Client: The target is a DeoR family transcriptional regulator from Caldilineae, possibly a single domain of it: MSVVERRRHILARLNREGQVSVAELSRELGVSRMTVHRDLRRLEEEGAVRRVRGGAVLQRAAAEEQEGCAMCGGRVRRRTVFLLQDEQGSLLRACCPHCGLMLLQGPGPFVSALAAEFLYGRMVNARSAAFLVDSQVTLCCTPSILCFETEADARRFQKGFGGKVMSLEAARQYLQHQMTLATP

The starting design is a 90-residue minibinder: SGEEMAARFFRMVYTHGRGPERLLRMLRNAVPYMLFYAGSALEALRDMARGLEAVLREVRDPERAEVVREVLREVRRERREERREERRRQ

Predicted starting complex, target first:
């Protein structure tokens, strides 16, 4: 079992049970207690767990408000946050829909995507939301992408600030077609 | 394939990582993200190294090219360490 596979196993167990024991993990995974301590230290450094005597507990959402974007490292604010959740319950936080859509193009799979809609800051299902791409409102990433609960809201914003109103999938494809490697 | 996916993903990261500092942060975040979802760490690290090599062959910005080289060295180092650990367990 590789280091990555082993750490994924530890996190999956933590997500189900809320805590893990060094002794149990050492026995189950067939590795030394020192190896388990090293794994837990690395996971703690990454913000995924909090070590306790003899094991670790889940660092609930520890990075959600205080750590940077999973893609660009920029500040994550409630007004623009984009969240991705996988099958094991792991959560990736992006500063805005721009970086959230970039993460969606990675290995995944993700079972849910939530975004803060811009008008009121409420979390909405990104799959049913409307996105205003490349408007004059630039908050953190370029091209700017803002989430709205409805297409009608997005079109009202578009009227004043430009941009293109897109579904989640259309916006994702738009970012892929912007690729250029030769630009100095 | 895993190599093609890695190359496509890193090309996108390079495109949107417009300055060397931003690109470095994005690449350093992308590597553990891809490893977390990998079925095999050795295969993923190989695919990432090949993906970064593909990006290097196409880029012209010297400052950002050096960032890509830095991360490629990090990925290669991680792959060597992972290979050693697998041998010790076998």
């Amino acid at each position: 079992m590789s280091v990555v596979e082993r750490r994924r196993h530890i996190l999956a167990r933590l997500n189900r049970e809320g805590q893990v024991s060094v002794a149990e993990l050492s026995r189950e995974l067939g590795v030394s207690r020192m190896t388990v301590h090293r794994d837990l230290r690395r996971l703690e450094e990454e913000g995924a767990v909090r070590r306790v005597r003899g094991g670790a507990v889940l660092q609930r959402a520890a990075a959600e408000e205080q750590e940077g974007c999973a893609m660009c490292g920029g500040r994550v604010r409630r007004r623009t946050v984009f969240l991705l959740q996988d099958e094991q319950g792991s959560l990736l936080r992006a500063c805005c829909p721009h970086c959230g859509l970039m993460l969606l193009q990675g290995p995944g799979p993700f079972v849910s995507a939530l975004a803060a809609e811009f008008l009121y800051g409420r979390m909405v299902n990104a799959r049913s939301a409307a996105f205003l791409v490349d408007s004059q409102v630039t908050l953190c990433c370029t091209p700017s992408i803002l989430c709205f609960e409805t297409e009608a809201d997005a079109r009202r914003f578009q009227k004043g600030f430009g941009g293109k109103v897109m579904s989640l999938e259309a916006a994702r494809q738009y970012l892929q077609h912007q690729m250029t490697l030769a630009t100095p | 394939s895993g190599e093609e996916m890695a190359a496509r993903f890193f090309r996108m990261v390079y495109t949107h990582g417009r300055g060397p500092e931003r690109l470095l942060r994005m690449l350093r975040n992308a590597v553990p993200y891809m490893l977390f979802y990998a079925g095999s760490a050795l295969e993923a690290l190989r695919d990432m190294a090949r993906g970064l090599e593909a990006v290097l062959r196409e880029v012209r910005d010297p400052e950002r090219a050096e960032v890509v080289r830095e991360v490629l060295r990090e990925v290669r180092r991680e792959r060597r360490e992972e290979r050693r650990e697998e041998r010790r367990r076998q």

Where does it sit?

Consultant: Mainly its first two helices lie against the target's Met71, the helix bearing His98 and Met102, the loop around Pro107, and the stretch from Leu175 to Ala182. This surface is largely nonpolar, with Asp86 at one edge. All structures and binding outcomes here are computed, and none is measured.

Client: What does R8G+M26W do? Binder Arg8 grazes target Gln176 and Met179, while Met26 rests against Met71, Cys72 and Met102.

Consultant: It is predicted to bind far more weakly, with no reliable placement. Tryptophan may be too bulky for methionine's niche, or glycine may loosen the first helix.

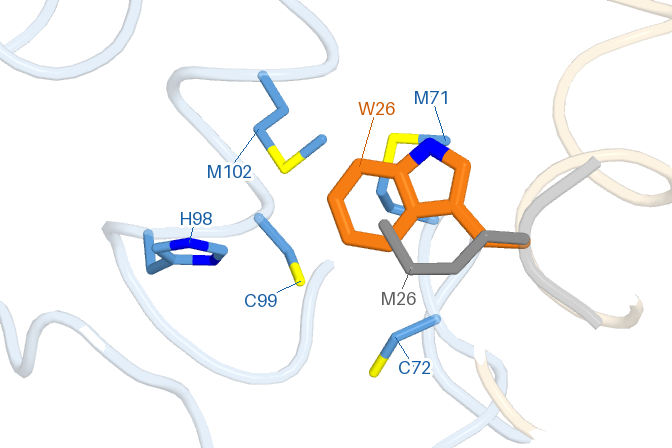
M26W is overlaid on the starting pose near target Met71, Cys72 and Met102, with the old side chain gray, the new orange and target residues blue. In every panel, a dashed line is a polar contact in that particular model; the text counts only contacts that most of the models share.

Client: And A30G+D61E? Binder Ala30 brushes target Met71, and Asp61 has no lasting contact.

Consultant: The modelled interface deteriorates. Neither new residue holds the target. Binder Met5 gains Gly106, but Phe9 loses Gln105 and Thr15 loses Met179, perhaps because glycine makes the second helix a less rigid support.

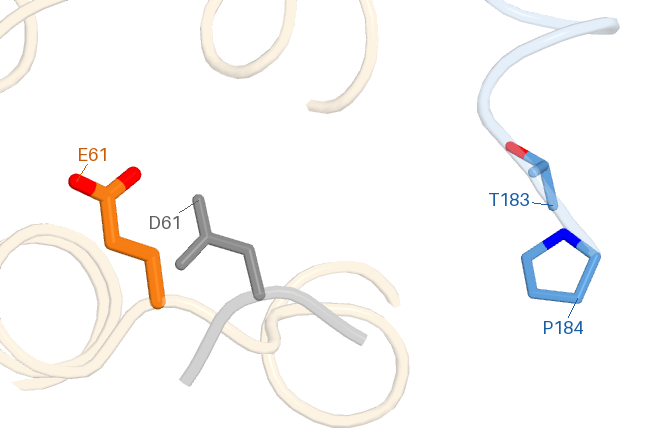
D61E is shown near target Thr183 and Pro184.

Client: How about E58L+R60L? Binder Glu58 lies against target Leu181, and Arg60 against Ala182.

Consultant: It scores far below the starting design, and its position becomes uncertain. Leucines might seem suited to those nonpolar partners, so the contacts don't explain this.

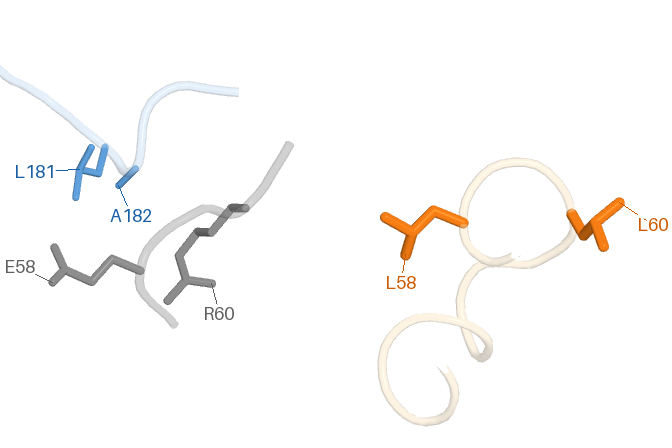
E58L+R60L is overlaid on the starting pose beside target Leu181 and Ala182.

Client: Take R8M+F36Y+Y37R. Binder Arg8 grazes target Gln176 and Met179, and Phe36 touches Ser90. Tyr37 hydrogen-bonds to Asp86 and covers Pro107, Gly108 and Phe110.

Consultant: Predicted binding is about the same, so the starting design remains the current lead. Met8 only skims Met179, and Tyr36 adds a hydrogen bond to Ser90. Arg37 forms a salt bridge with Asp86 and bonds to the Gly108 and Pro109 backbone, but gives up Phe110. Polar gains may offset lost aromatic packing.

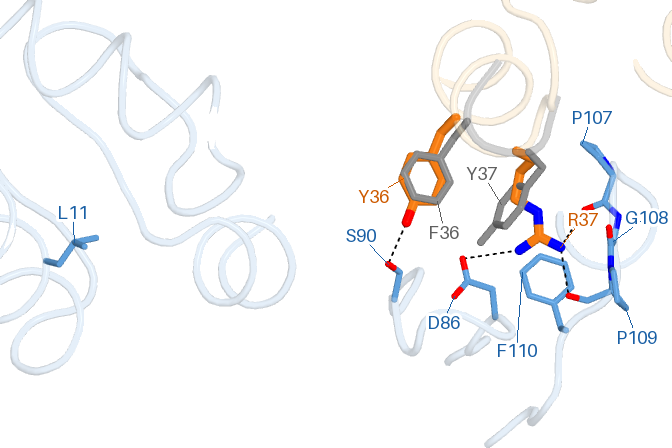
F36Y+Y37R is shown with target Asp86, Ser90 and Pro107 through Phe110.

Client: What about R8E+Y14V? Binder Arg8 has those same light contacts, and Tyr14 leans on target Leu181.

Consultant: This pair is predicted to bind worse. Glu8 grazes Met179 and Val14 still meets Leu181, but the binder shifts, picking up target Met34, Arg38 and Arg51. The charge reversal or the smaller side chain could be responsible.

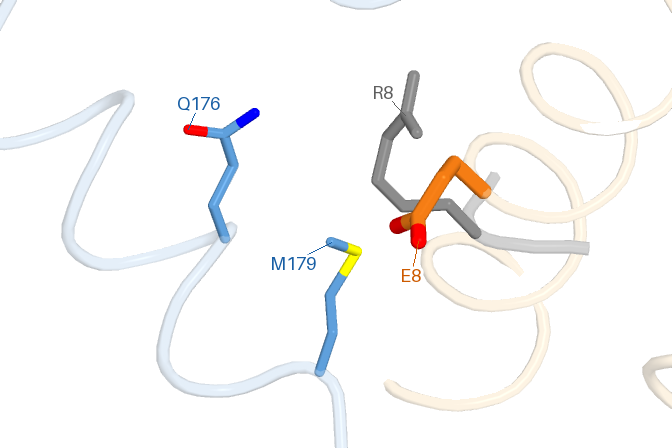
R8E is shown with target Gln176 and Met179.

Client: Consider M5L+R22K. Binder Met5 sits on target Pro107, and Arg22 lightly touches Cys72, His98, Cys99 and Cys141.

Consultant: It is predicted to bind more tightly and becomes the current lead. Leu5 keeps Pro107, Lys22 hydrogen-bonds to the Cys140 backbone, and binder Phe36 reaches Arg51. A defined bond replacing glancing contacts may help, though neither substitution is isolated.

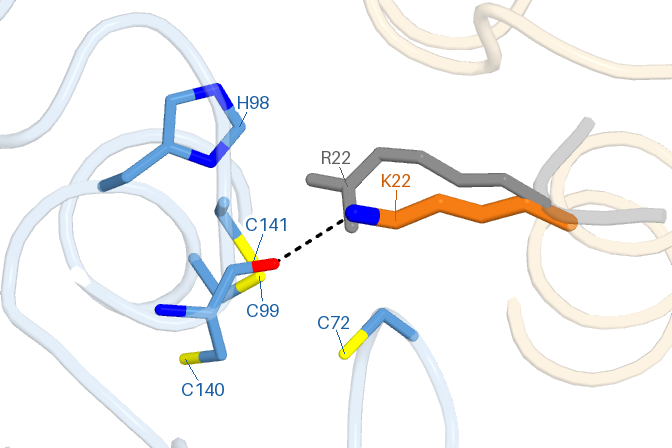
R22K is shown among target Cys72, His98, Cys99, Cys140 and Cys141.

Client: Then K22F+E58D+R60M? Binder Lys22 has that bond to target Cys140, Glu58 touches Leu181, and Arg60 skims Leu181 and Ala182.

Consultant: It scores far below the current lead and finds no dependable pose. Phenylalanine cannot donate lysine's hydrogen bond, and the shorter aspartate may fall short of Leu181.

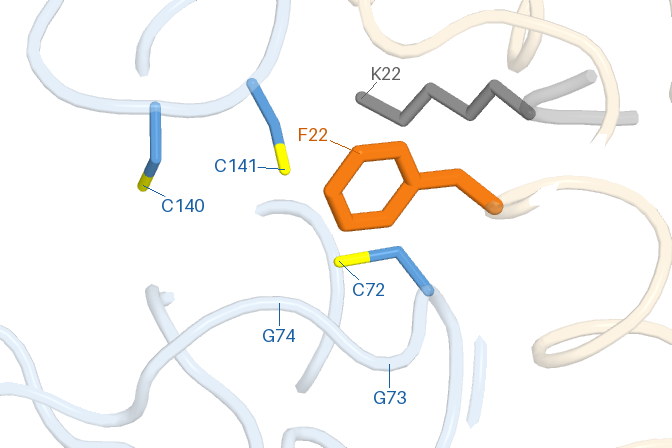
K22F is shown near target Cys72, Cys140 and Cys141.

Client: What happens with F9L+M12L+H16Y? Binder Phe9 contacts target Met71, Gln105 and Gly106, and Met12 contacts Met102, Gln105 and Met179. His16 lies against His98, Met102 and Leu175, hydrogen-bonding to His98 and the Leu175 backbone.

Consultant: This candidate is predicted to destabilize the complex severely, leaving no trustworthy placement. Three neighbors on one helix face change together, so the cause is unclear; losing the broad ring at position 9 is one possibility.

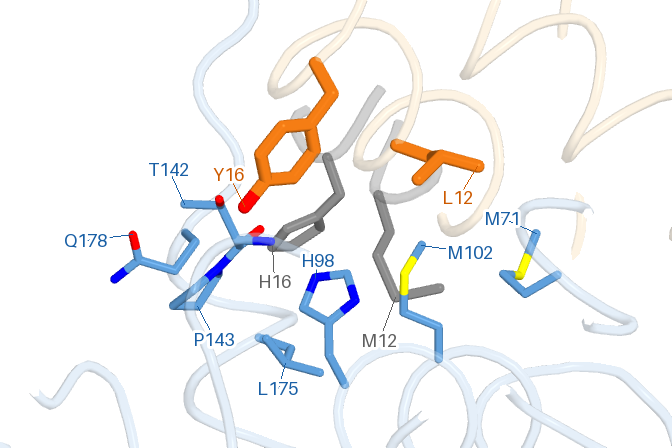
M12L+H16Y is overlaid on the lead's pose near target His98, Met102 and Leu175.

Client: And A30L+D61N+E82R? Binder Ala30 brushes target Met71, Asp61 has no stable partner, and Glu82 forms a salt bridge with Arg38.

Consultant: Predicted binding is much weaker, and the pose is unresolved. Arg82 would face another positive charge, while Leu30 may crowd Met71.

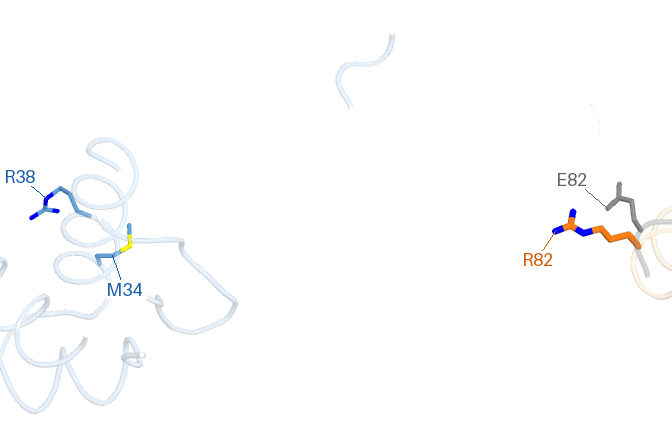
E82R is shown with target Met34 and Arg38.

Client: How does L5Q+M12L fare? Binder Leu5 touches target Pro107, and Met12 lies among Met102, Gln105 and Met179.

Consultant: The modelled interface improves, making this the current lead. Gln5 lets go of the target, while Leu12 keeps methionine's partners and also reaches Leu175. Branched leucine plausibly fits this nonpolar patch well, so it is unlikely to explain the earlier F9L+M12L+H16Y result alone.

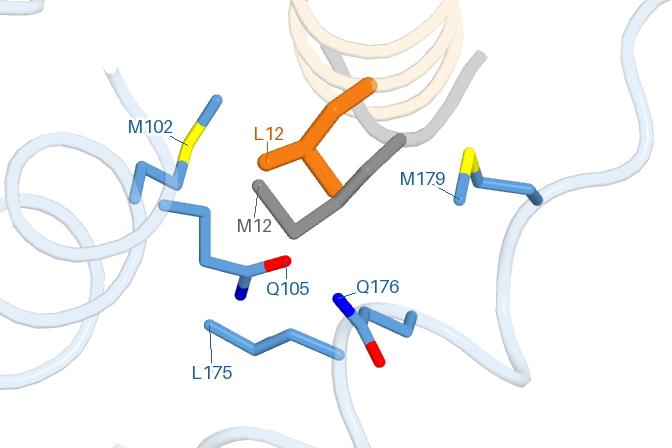
M12L is shown with target Met102, Gln105, Leu175 and Met179.

Client: Now Q5M+H16Y+R18V. Binder Gln5 is free, and Arg18 grazes target Thr142 and Pro143. His16 bonds to His98 and the Leu175 backbone, also touching Met102 and Gln178.

Consultant: It is predicted to bind far worse. Met5 regains Pro107. Tyr16 keeps the Leu175 bond and adds Pro143, but loses Gln178 and the His98 bond. Val18 loses touch with the target and may suit its loop poorly, though the three effects can't be separated.

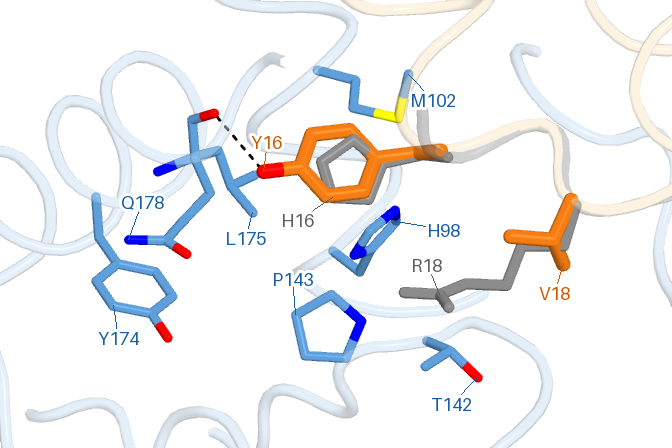
H16Y+R18V is shown near target His98, Thr142, Pro143 and Leu175.

Client: What of R18V+M26E+Y37A? Binder Arg18 skims target Thr142 and Pro143, and Met26 nestles against Met71, Cys72 and Met102. Tyr37 bonds to Asp86 and spans Pro107 through Phe110.

Consultant: It falls far below the current lead in the predictions, with no settled pose. Glutamate would put a charge among sulfur-bearing side chains, and alanine can supply neither tyrosine's packing nor its bond. Val18 may also contribute.

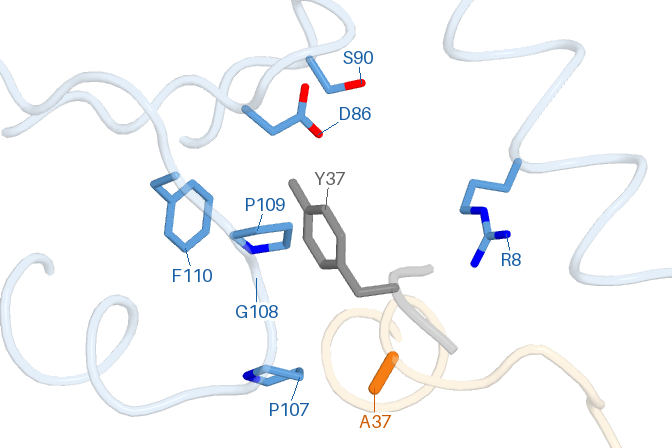
Y37A is overlaid on the lead's pose beside target Asp86 and Pro107 through Phe110.

Client: Suppose F9L+H16F+Y37W. Binder Phe9 covers target Met71, Gln105 and Gly106. His16 bonds to His98 and Leu175, and Tyr37 to Asp86.

Consultant: The modelled interface deteriorates sharply. Leu9 makes only glancing contacts, and binder Leu12 loses Met102. Phe16 and Trp37 still pack, but without those hydrogen bonds. Although Gln5 gains Pro107 and Thr15 bonds to the Thr180 backbone, the lost packing and polar anchors probably matter more.

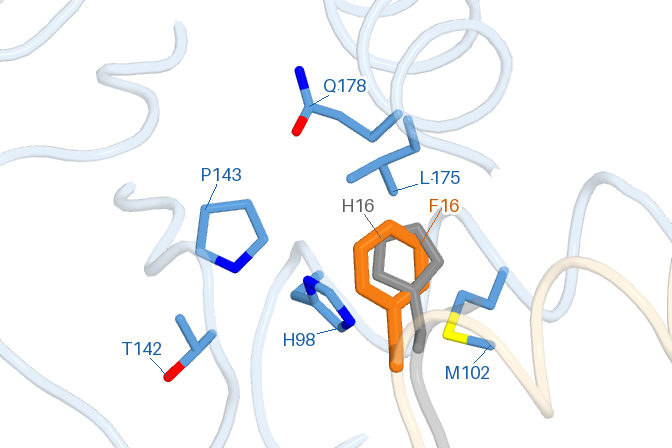
H16F is shown with target His98, Met102, Pro143, Leu175 and Gln178.

Client: And H16Y+K22R+F36R? Binder His16 has its bonds to target His98 and Leu175. Lys22 now only brushes Cys72, Cys140 and Cys141, and Phe36 rests on Ser90.

Consultant: This is predicted to stabilize the complex and becomes the current lead. Tyr16 gives up the His98 bond but keeps the Leu175 bond and reaches Pro143. Arg22 touches only lightly, while Arg36 forms a salt bridge with Asp86. Binder Thr15 and Arg18 bond to the backbone of Thr180 and Thr142, respectively. The charge pairing may help, and tyrosine's earlier poor showings may reflect its accompanying substitutions.

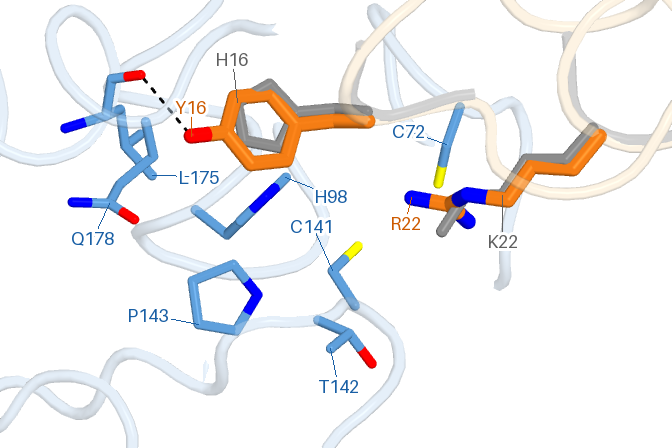
H16Y+K22R is shown near target Cys72, His98, Cys141, Pro143 and Leu175.

Client: What does V13F+Y33I+R36I give? Binder Val13 touches target Met71, and Arg36 pairs with Asp86. Tyr33 sits among Leu92, Leu103, Gly106, Pro107 and Phe110, bonding to the Leu103 backbone.

Consultant: It is predicted to bind much more weakly, without a credible placement. Isoleucines can provide neither the hydrogen bond nor the salt bridge, and Phe13 may be too large beside Met71.

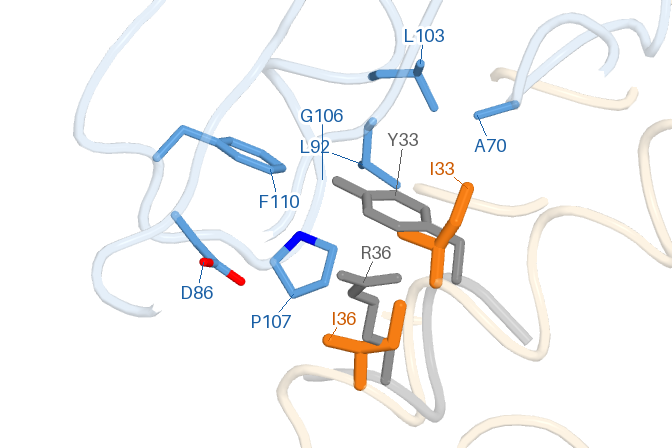
Y33I+R36I is overlaid on the lead's pose near target Asp86, Leu92, Leu103 and Phe110.

Client: And Y16L+R22Y+R64I? Binder Tyr16 contacts target His98, Met102 and Pro143 and bonds to the Leu175 backbone. Arg22 grazes the cysteines around Cys140, and Arg64 grazes Thr183.

Consultant: It scores far below the current lead, with no convincing pose. Leu16 lacks both ring and hydrogen-bond donor, and a rigid ring at 22 may fit poorly among the cysteines.

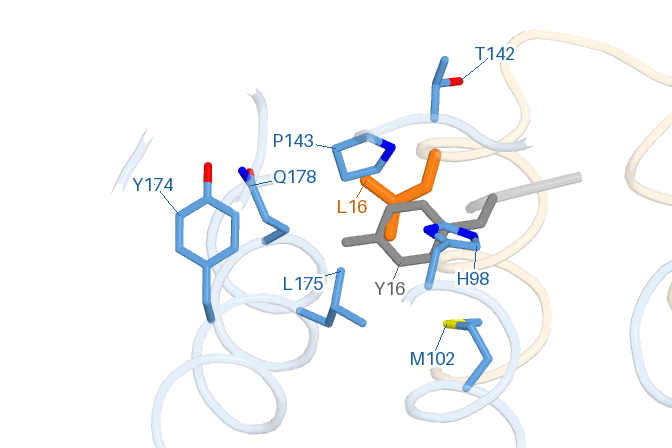
Y16L is shown with target His98, Met102, Pro143 and Leu175.

Client: Which design comes out best overall?

Consultant: The one carrying M5Q+M12L+H16Y+F36R, with position 22 back to arginine. It scores far above the starting design, and its predicted interface is confident: SGEEQAARFFRLVYTYGRGPERLLRMLRNAVPYMLRYAGSALEALRDMARGLEAVLREVRDPERAEVVREVLREVRRERREERREERRRQ

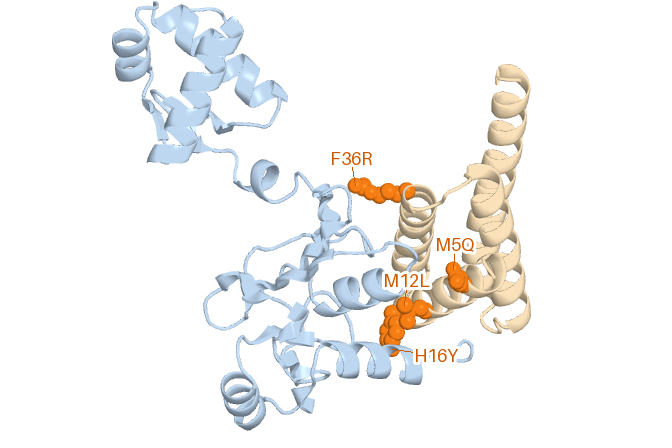
The final complex shows the target in pale blue, the binder in pale orange, and side chains that differ from the start as orange spheres.

Client: So what does this target want from a binder?

Consultant: The predictions favor a nonpolar core, with binder Phe9, Leu12, Val13 and Met26 covering the target's Met71, Met102 and Met179 region. They also favor rings that donate hydrogen bonds: tyrosine or histidine at 16 for the Leu175 backbone, and Tyr33 for the Leu103 backbone. Target Asp86 suits arginine at 36 and tyrosine or arginine at 37. Binder Thr15, Arg18, Arg25 and Asn29 add bonds to the target's backbone, while position 22 accepts lysine or arginine and position 5 needs no contact.

The predictions disfavor shrinking Phe9, putting bulk or charge at 26, resizing Ala30, placing valine at 18 or rings at 22, replacing Glu58 and Arg60 together, and removing the hydrogen-bond donors at 16, 33 or 37. Because every candidate combines substitutions, these preferences for individual positions remain inferences.